Engineer: An arginine on a strand of our target, a PilZ domain-containing protein from Ideonella, makes hydrogen bonds with two loops of the starting nanobody.

The target sequence is: MFAASFNNRRILKSVATVTIGEQSVEVHALEVDPSGIALIATFNPPVGTEMEVAFALVRAGRPAVALRLRTRVTHAILSRTYNGFRLNCSFIDPDPASLRALQQFMH

The starting nanobody is: QVQLQESGGGLVQAGGSLRLSCAASGRTSSILVMGWFRQAPGKEREFVATILGPGDKTYYTDSVKGRFTISRDNAKNTVYLQMNSLKPDDTAVYYCAADTGSINNVYNPDEYAYWGQGTQVTVSS

Backbone model:
């Protein structure tokens, strides 16, 4: 369960912003699909933690998309490769426009 | 709510430079994107430049690439547009825009919820 399946996920390799309450922290976004996003963070939140994630979808030949979505941490594990914690986060009730943007980003 | 205040417009000769500023106030921690649009007389408002919150990724319309630079000072919640090598075709009212929610097309003015009042830039030949 720790290693996310990459079959239907796209690699982001970008900065994202996580917000918990009034505090915001930059993290590294690894990959995304319509159901969730994987992050590298310097903190290890409990499973079930709700966080708002802001990130961009950028592809050549398409307008840039900026998304801000609520998420819940579903899995967190120490990653020596990234020298941090890998967080798998599920999107909570994404709005239809954001969901369409994610689906289009996947093709 | 987010409020935007532009400054720095004015009259300048062709080839000159201006720096526009857009100060954001209110719920600024929720801003996801800030950018600049412009509207010349008799024309539709057009995209100039934008900067995304995450990673400070920047985008420019083709006609300003290499001449204009958008930047952000996070501590001041202020976005700047440095405009160099100005041409008469750059004459327009420049508007600062921002949004706090998801945006499917950062180039589209219709997706931005918050706007400043505009600042006039006039480039004489």
């Amino acid at each position: 369960m720790f290693a996310a399946s990459f079959n239907n996920r796209r690699i982001l390799k970008s900065v994202a912003t996580v917000t918990i309450g009034e505090q915001s922290v930059e993290v590294h976004a690894l990959e995304v699909d319509p159901s969730g996003i994987a992050l590298i963070a310097t903190f290890n939140p409990p499973v079930g933690t709700e966080m708002e994630v802001a990130f961009a979808l950028v592809r050549a030949g398409r307008p840039a998309v900026a998304l801000r979505l609520r998420t819940r941490v579903t899995h967190a594990i120490l990653s020596r490769t990234y020298n941090g914690f890998r967080l798998n986060c599920s999107f909570i009730d994404p709005d239809p426009a954001s969901l369409r943007a994610l689906q289009q980003f996947m093709h | 709510q987010v409020q935007l205040q532009e400054s720095g417009g004015g009259l300048v000769q062709a080839g000159g430079s201006l720096r526009l500023s857009c100060a954001a106030s209110g719920r600024t921690s929720s801003i996801l994107v800030m950018g600049w649009f412009r509207q010349a007389p008799g024309k539709e408002r057009e995209f100039v430049a934008t900067i995304l919150g995450p990673g400070d990724k920047t985008y420019y319309t083709d006609s300003v690439k290499g001449r204009f630079t958008i930047s952000r000072d996070n501590a001041k919640n202020t976005v700047y547009l440095q405009m160099n090598s100005l041409k008469p075709d750059d004459t327009a009212v420049y508007y600062c825009a921002a949004d706090t929610g998801s945006i499917n097309n950062v180039y589209n003015p219709d997706e931005y919820a918050y706007w400043g009042q505009g600042t006039q830039v006039t480039v004489s030949s």

Analyst: Every structure and effect on binding here is a model's prediction, with no assay behind it. Numbering runs sequentially along each chain, not by an antibody scheme. That arginine is target R68, bonded to binder S30 in CDR1 and T100 and S102 in CDR3. CDR3 also pairs its backbone with target A64 and A66, while CDR2 covers nearby nonpolar residues. Each trial starts from the best design so far, the parent sequence.

Engineer: Binder P54 rests against target A16 and A54, and binder N104 against target A97. Does P54I with N104Y lose or gain affinity?

Analyst: It gains a great deal of predicted affinity, and both mutations are kept. Binder I54 meets target A54, F55 and A56. Binder Y104 lies against target L67, A97 and S98 and hydrogen-bonds to D95 and S98. Both probably bury more nonpolar surface, though their contributions can't be separated.

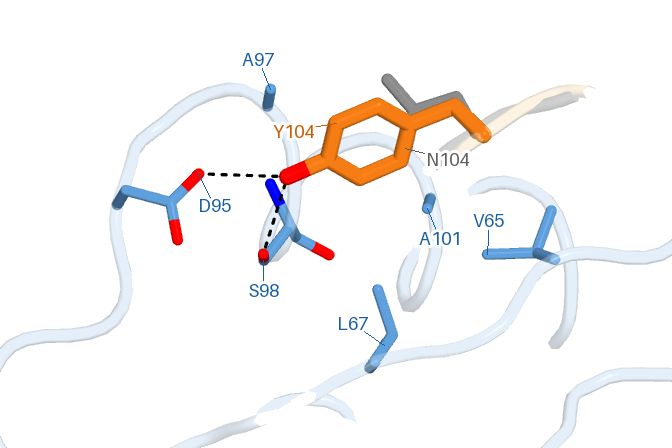
Binder N104Y, with the old side chain gray, the new one orange, and target residues including L67, D95, A97 and S98 blue. Here and below, any dashes link polar atoms that lie close in one sampled model; the text follows the consensus of the predictions, so the two can differ.

Engineer: Binder G55 grazes target V15, while binder S102 touches target L67 and bonds to the R68 backbone. If we make G55Y and S102R, do we lose affinity?

Analyst: Yes, predicted affinity falls sharply, so the parent sequence stays. No reliable bound arrangement emerges. Either large side chain may crowd a space that suits a small one.

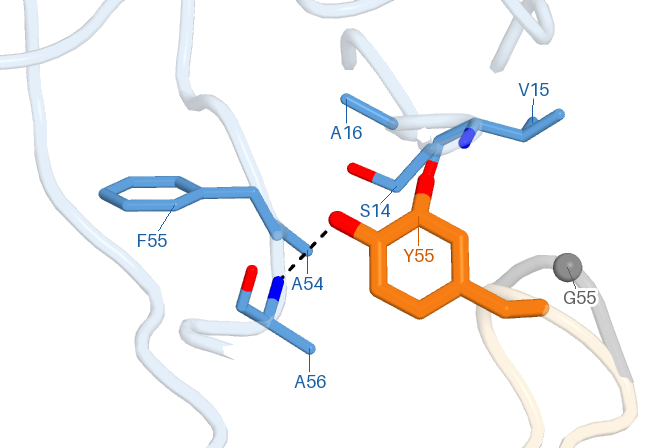
Binder G55Y near target V15, A16, A54 and A56.

Engineer: Binder I103 pairs backbones with target A66, and binder Y104 bonds to target D95 and S98. Is I103T with Y104G worse at binding than the parent sequence?

Analyst: Yes, it's predicted to be far worse, and the nanobody can't be placed with confidence. Glycine removes the ring and hydroxyl and may loosen the loop, although threonine could share the blame.

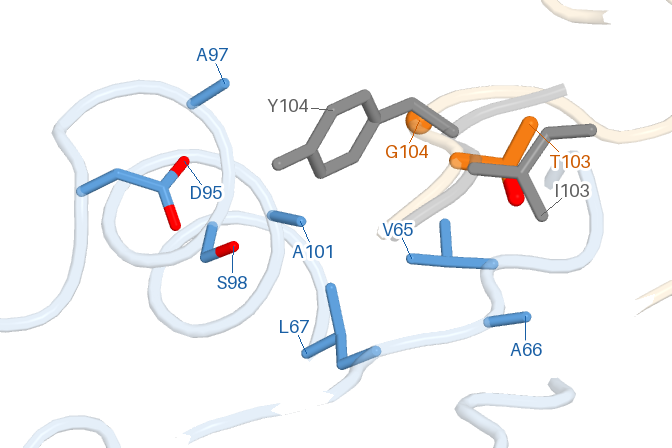
Binder I103T and Y104G beside target A66, L67, D95 and S98.

Engineer: Binder Y107 leans on target P63. Should Y107E be considered a downgrade?

Analyst: No, a predicted upgrade, and it joins the parent sequence. Glutamate still touches target P63, so that contact needs no ring. The contacts don't explain the gain.

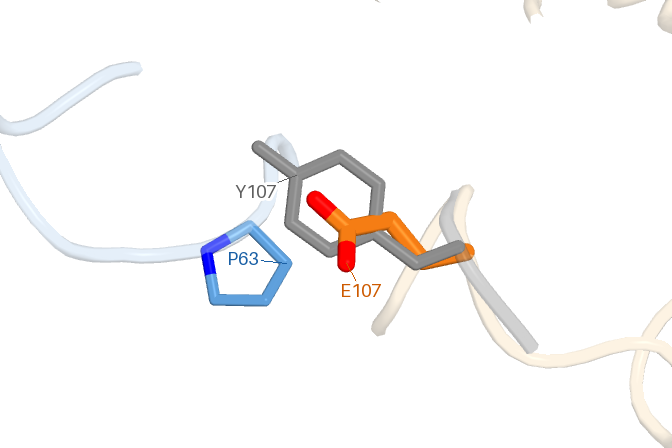
Binder Y107E next to target P63.

Engineer: Binder L32 sits against target A66 and R68, and binder S102 bonds to that arginine's backbone. What happens to binding with L32Q and S102G?

Analyst: Modelled binding gets much weaker, with no dependable structure for the complex. Making a nonpolar contact polar could hurt, as could removing the serine hydroxyl.

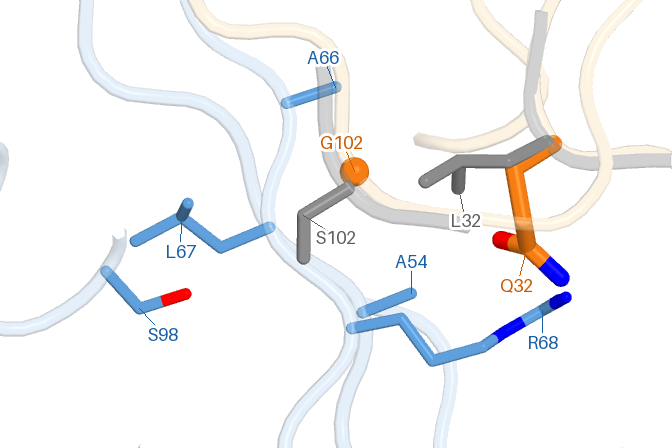
Binder L32Q and S102G overlaid on the parent sequence's pose, with target A66, L67 and R68.

Engineer: Binder Y104 now contacts target L67, A97, S98 and A101, with hydrogen bonds to D95 and S98. Could you tell me whether Y104I loses or gains affinity?

Analyst: It loses predicted affinity. Isoleucine keeps target A97 and A101 but gives up L67 and both hydrogen bonds, while binder Y59 picks up target V58. This suggests that nonpolar bulk alone can't replace a ring with a polar tip.

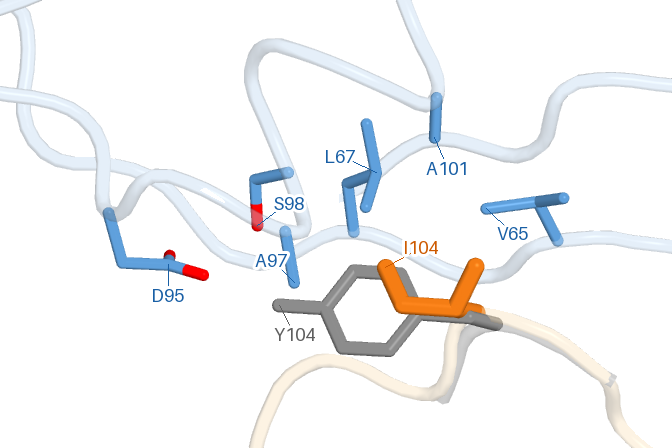
Binder Y104I among target L67, D95, A97, S98 and A101.

Engineer: Binder S29 has no lasting target contact, while binder V106 touches target A64 and pairs with its backbone. Do S29Q and V106L cost us affinity?

Analyst: Yes, computed affinity falls. Binder Q29 stays unengaged. Binder L106 touches target A64 without the backbone bond, and binder E107 leaves target P63. Valine's branching near the backbone may help hold the loop extended, but that mutation isn't isolated.

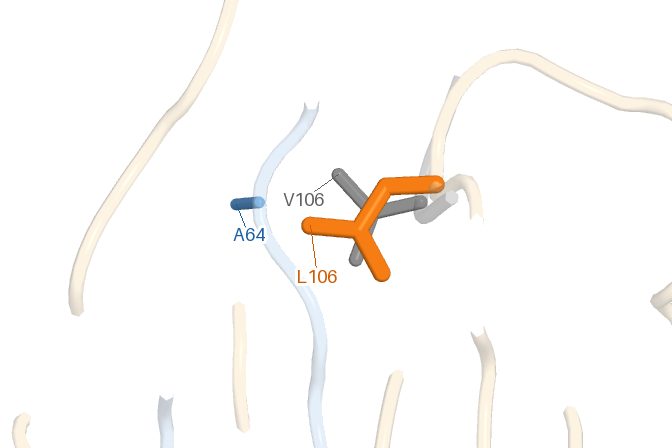
Binder V106L beside target A64.

Engineer: Binder G55 only brushes target V15 and E26. Is G55A worse at binding than the parent sequence?

Analyst: Yes, worse in the prediction, even though alanine settles against target V15 and binder Y59 gains target V58. Those contacts don't explain the loss. Perhaps the loop needs a backbone shape that glycine adopts more easily.

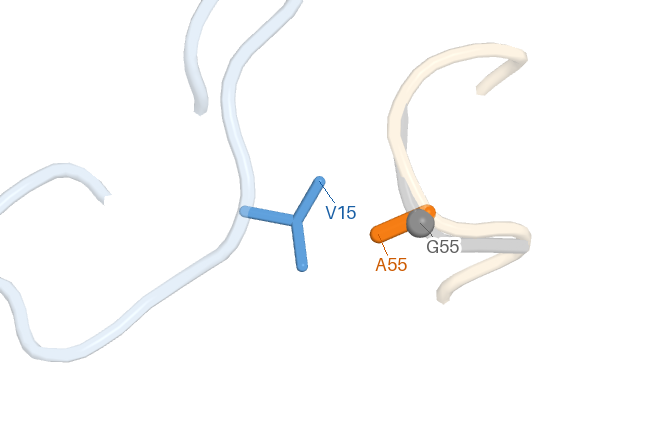
Binder G55A next to target V15.

Engineer: Binder N105 lies against target P63. Would N105L count as a downgrade?

Analyst: Yes, a large predicted downgrade, leaving no trustworthy placement to inspect. Leucine might seem a natural partner for proline, but asparagine may support the loop's shape or better suit a partly exposed position.

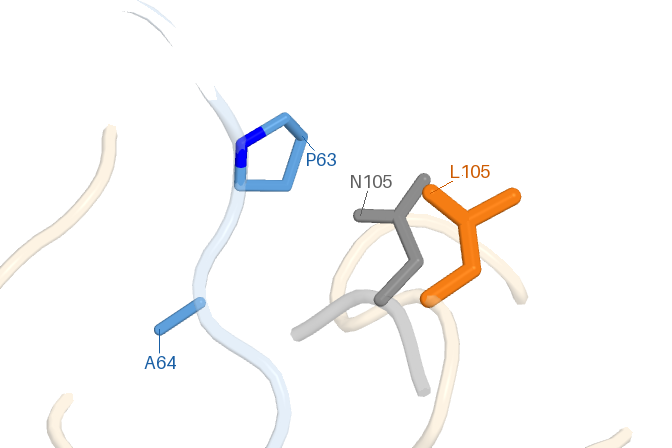
Binder N105L near target P63 and A64.

Engineer: Binder S102 and Y104 both touch target L67 and supply hydrogen bonds. What happens if we go with S102W and Y104W?

Analyst: Expected binding gets far weaker, and no convincing complex forms in the model. Both hydroxyls disappear, and two bulky indole rings may not fit so close together.

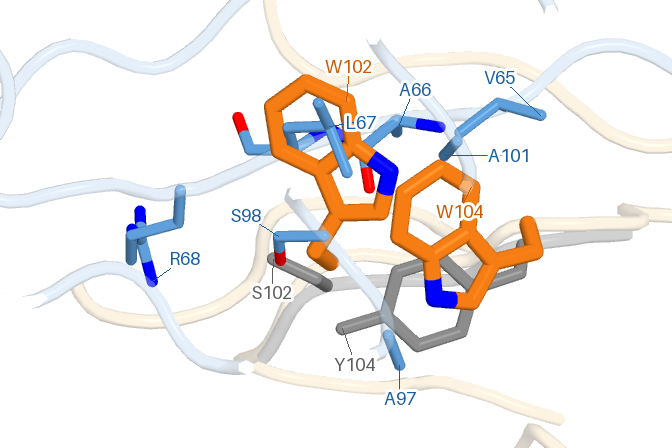
Binder S102W and Y104W overlaid on the parent sequence's pose, with target L67, R68, A97 and S98.

Engineer: Back at binder G55, with its faint touch on target V15 and E26, does G55I lose or gain affinity?

Analyst: It loses predicted affinity. Isoleucine reaches target A56, and binder Y59 gains target P63 and a bond to the A64 backbone. However, binder L32, I54 and N105 lose target A56, A66 or P63 contacts between them. Together with the alanine result, this suggests the position is best left without a side chain.

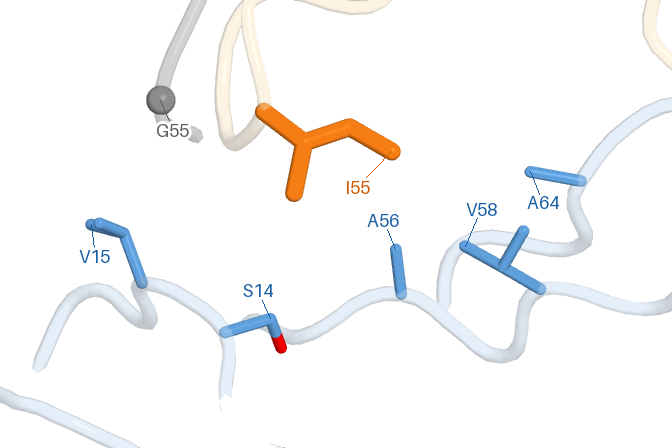
Binder G55I near target V15, A56, V58 and A64.

Engineer: Binder G53 makes no persistent contact, and binder I103 pairs backbones with target A66. If we make G53F and I103V, do we lose affinity?

Analyst: No, we're predicted to gain it, and both mutations carry forward. Binder F53 skims target T17, binder V103 keeps the backbone bond, and binder I54 trades target A56 for V15. CDR2 may sit more snugly, but neither mutation can take sole credit.

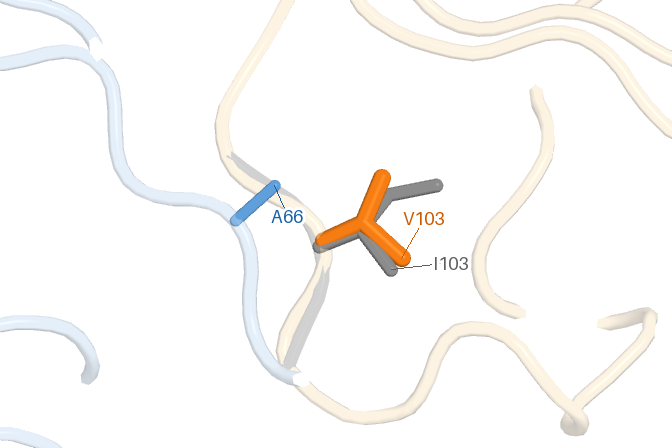
Binder I103V beside target A66.

Engineer: Binder A113 has no regular contact with the target. Is A113S worse at binding?

Analyst: No, the two are comparable in the prediction, and the parent sequence keeps alanine. Serine doesn't engage the target either, which is probably why it matters so little.

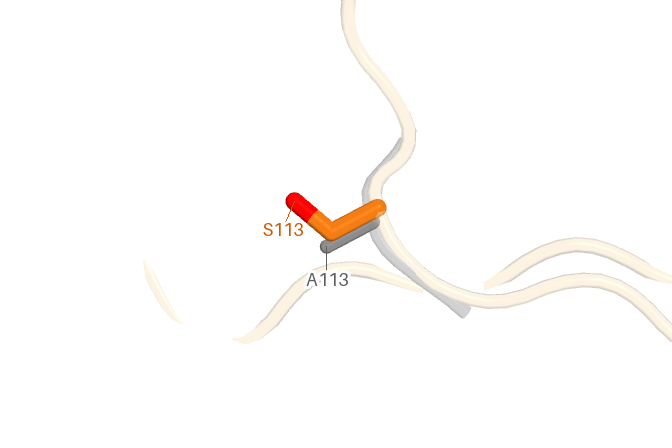
Binder A113S, with no target residue close enough to draw.

Engineer: Binder L32 touches target A66 and R68, while binder Y104 bridges target L67 and the helix around S98. Is L32Y with Y104L a downgrade?

Analyst: Yes, a steep one in the model. Binder Y32 keeps both contacts and adds a bond to the target A66 backbone, but binder L104 retains only target A97. Losing the original tyrosine's interactions is a likely contributor, as with Y104I.

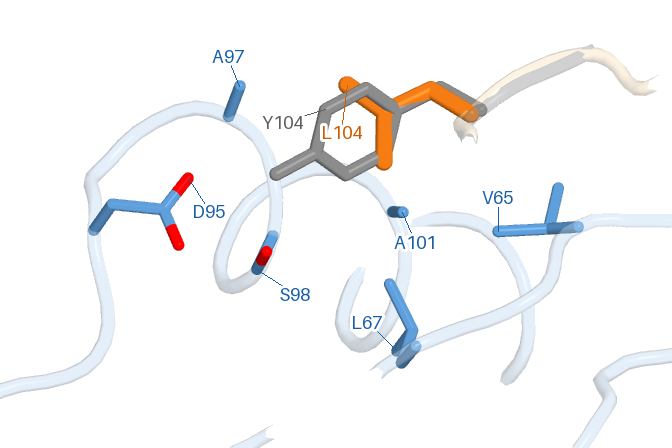
Binder Y104L among target L67, D95, A97 and S98.

Engineer: Binder Y59 and V106 both touch target A64, and the valine also bonds to its backbone. What happens with Y59R and V106I?

Analyst: Predicted binding gets weaker. Binder I106 preserves valine's contacts, while binder R59 leaves target A64 and bonds to the target R62 backbone. Binder L32 loses target A66, and binder I54 loses target V15. The new bond may not repay the lost nonpolar contact.

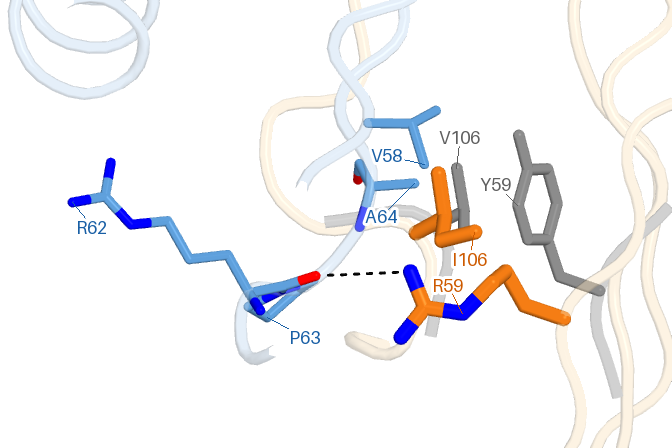
Binder Y59R and V106I with target V58, R62, P63 and A64.

Engineer: Binder T100 bonds through its backbone to target R68, and binder E107 touches target P63. Does T100Q with E107F lose or gain affinity?

Analyst: It loses a lot of computed affinity. Both contacts survive, although binder L32 slips off target A66. That hardly explains so large a drop, but glutamate also outperforms aromatic tyrosine at binder position 107.

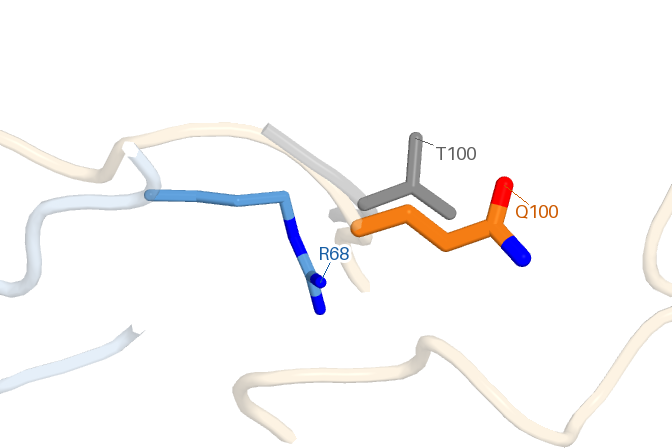
Binder T100Q beside target R68.

Engineer: Neither binder D99 nor G101 holds a steady contact with the target. If we make D99E and G101R, does affinity fall?

Analyst: No, predicted affinity rises, and both enter the parent sequence. Neither new residue engages the target consistently, so the contacts offer no explanation. An effect on CDR3's shape or charge is possible.

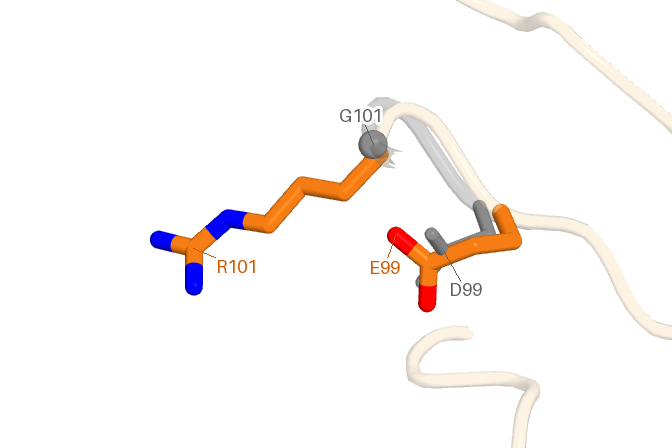
Binder D99E and G101R, with no target residue near enough to draw.

Engineer: Binder L52 lightly touches target A56 and A66, and binder Y104 contacts target L67 and bonds to D95 and S98. Is L52Y with Y104R worse at binding?

Analyst: Yes, far worse by prediction. Binder Y52 meets target A64 and A66 and bonds to the A64 backbone. Binder R104 forms a salt bridge with target D95 and bonds to S98, but leaves L67. Meanwhile, binder N105 and V106 lose their hold on target P63 and A64. The attractive new bonds seem to come at the cost of CDR3's alignment.

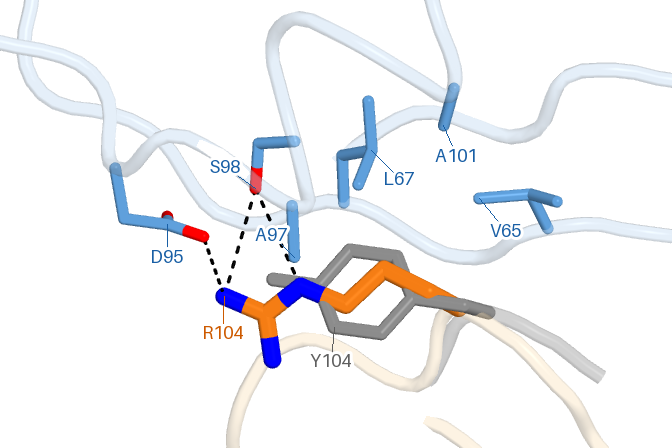
Binder Y104R among target V65, D95, A97 and S98.

Engineer: Binder S102 bonds to the target R68 backbone, and binder Y104 to target D95 and S98. Should we consider S102I with Y104K a downgrade?

Analyst: Yes, a severe predicted downgrade. Binder I102 spreads across target V65, L67, A97 and S98, binder K104 touches only target V65, and those hydrogen bonds vanish. Binder S29 and R101 gain bonds to target R68, but binder Y59 and N105 lose their contacts. The nanobody appears to shift into a poorer fit.

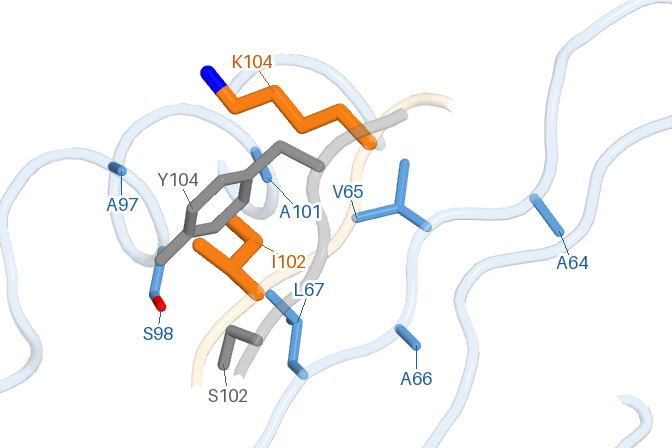
Binder S102I and Y104K with target V65, L67, A97 and S98.

Engineer: Which design comes out best overall?

Analyst: The one carrying G53F, P54I, D99E, G101R, I103V, N104Y and Y107E. It's predicted to bind far better than the start, with a confidently modelled interface.

Its sequence is: QVQLQESGGGLVQAGGSLRLSCAASGRTSSILVMGWFRQAPGKEREFVATILFIGDKTYYTDSVKGRFTISRDNAKNTVYLQMNSLKPDDTAVYYCAAETRSVYNVENPDEYAYWGQGTQVTVSS

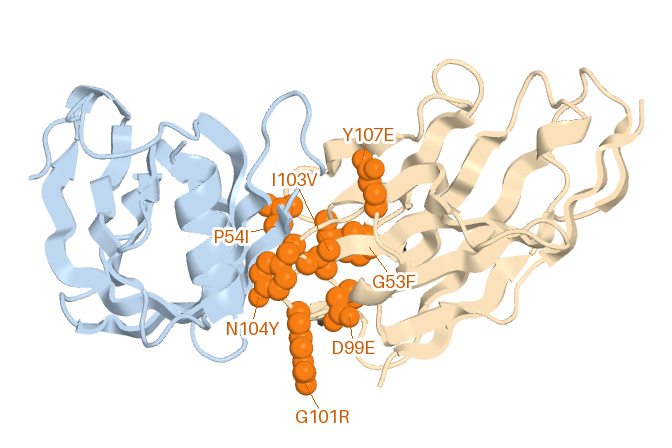
The whole final complex, with the target pale blue, the binder pale orange and side chains that differ from the start as orange spheres.

Engineer: What does this target want from a binder?

Analyst: The predictions favor a CDR3 that follows the target strand, with binder V103 and V106 pairing backbones with target A66 and A64. Binder S30, T100 and S102 supply the bonds to target R68. Tyrosine is preferred at binder 104, where its ring can cover target L67 and A97 while it hydrogen-bonds to D95 and S98. Small, polar serine looks best at binder 102, though every replacement there comes with a second mutation.

Around that core, the predictions favor nonpolar contact: binder L32 against target A66 and R68, binder I54 against target V15, A16, A54 and F55, and binder Y59 against target V58 and A64. Beside target P63, they prefer polar binder N105 and E107. They argue against adding a side chain at binder 55, putting leucine at 105 or replacing the tyrosine at 104, and against new bonds that displace the backbone pairing.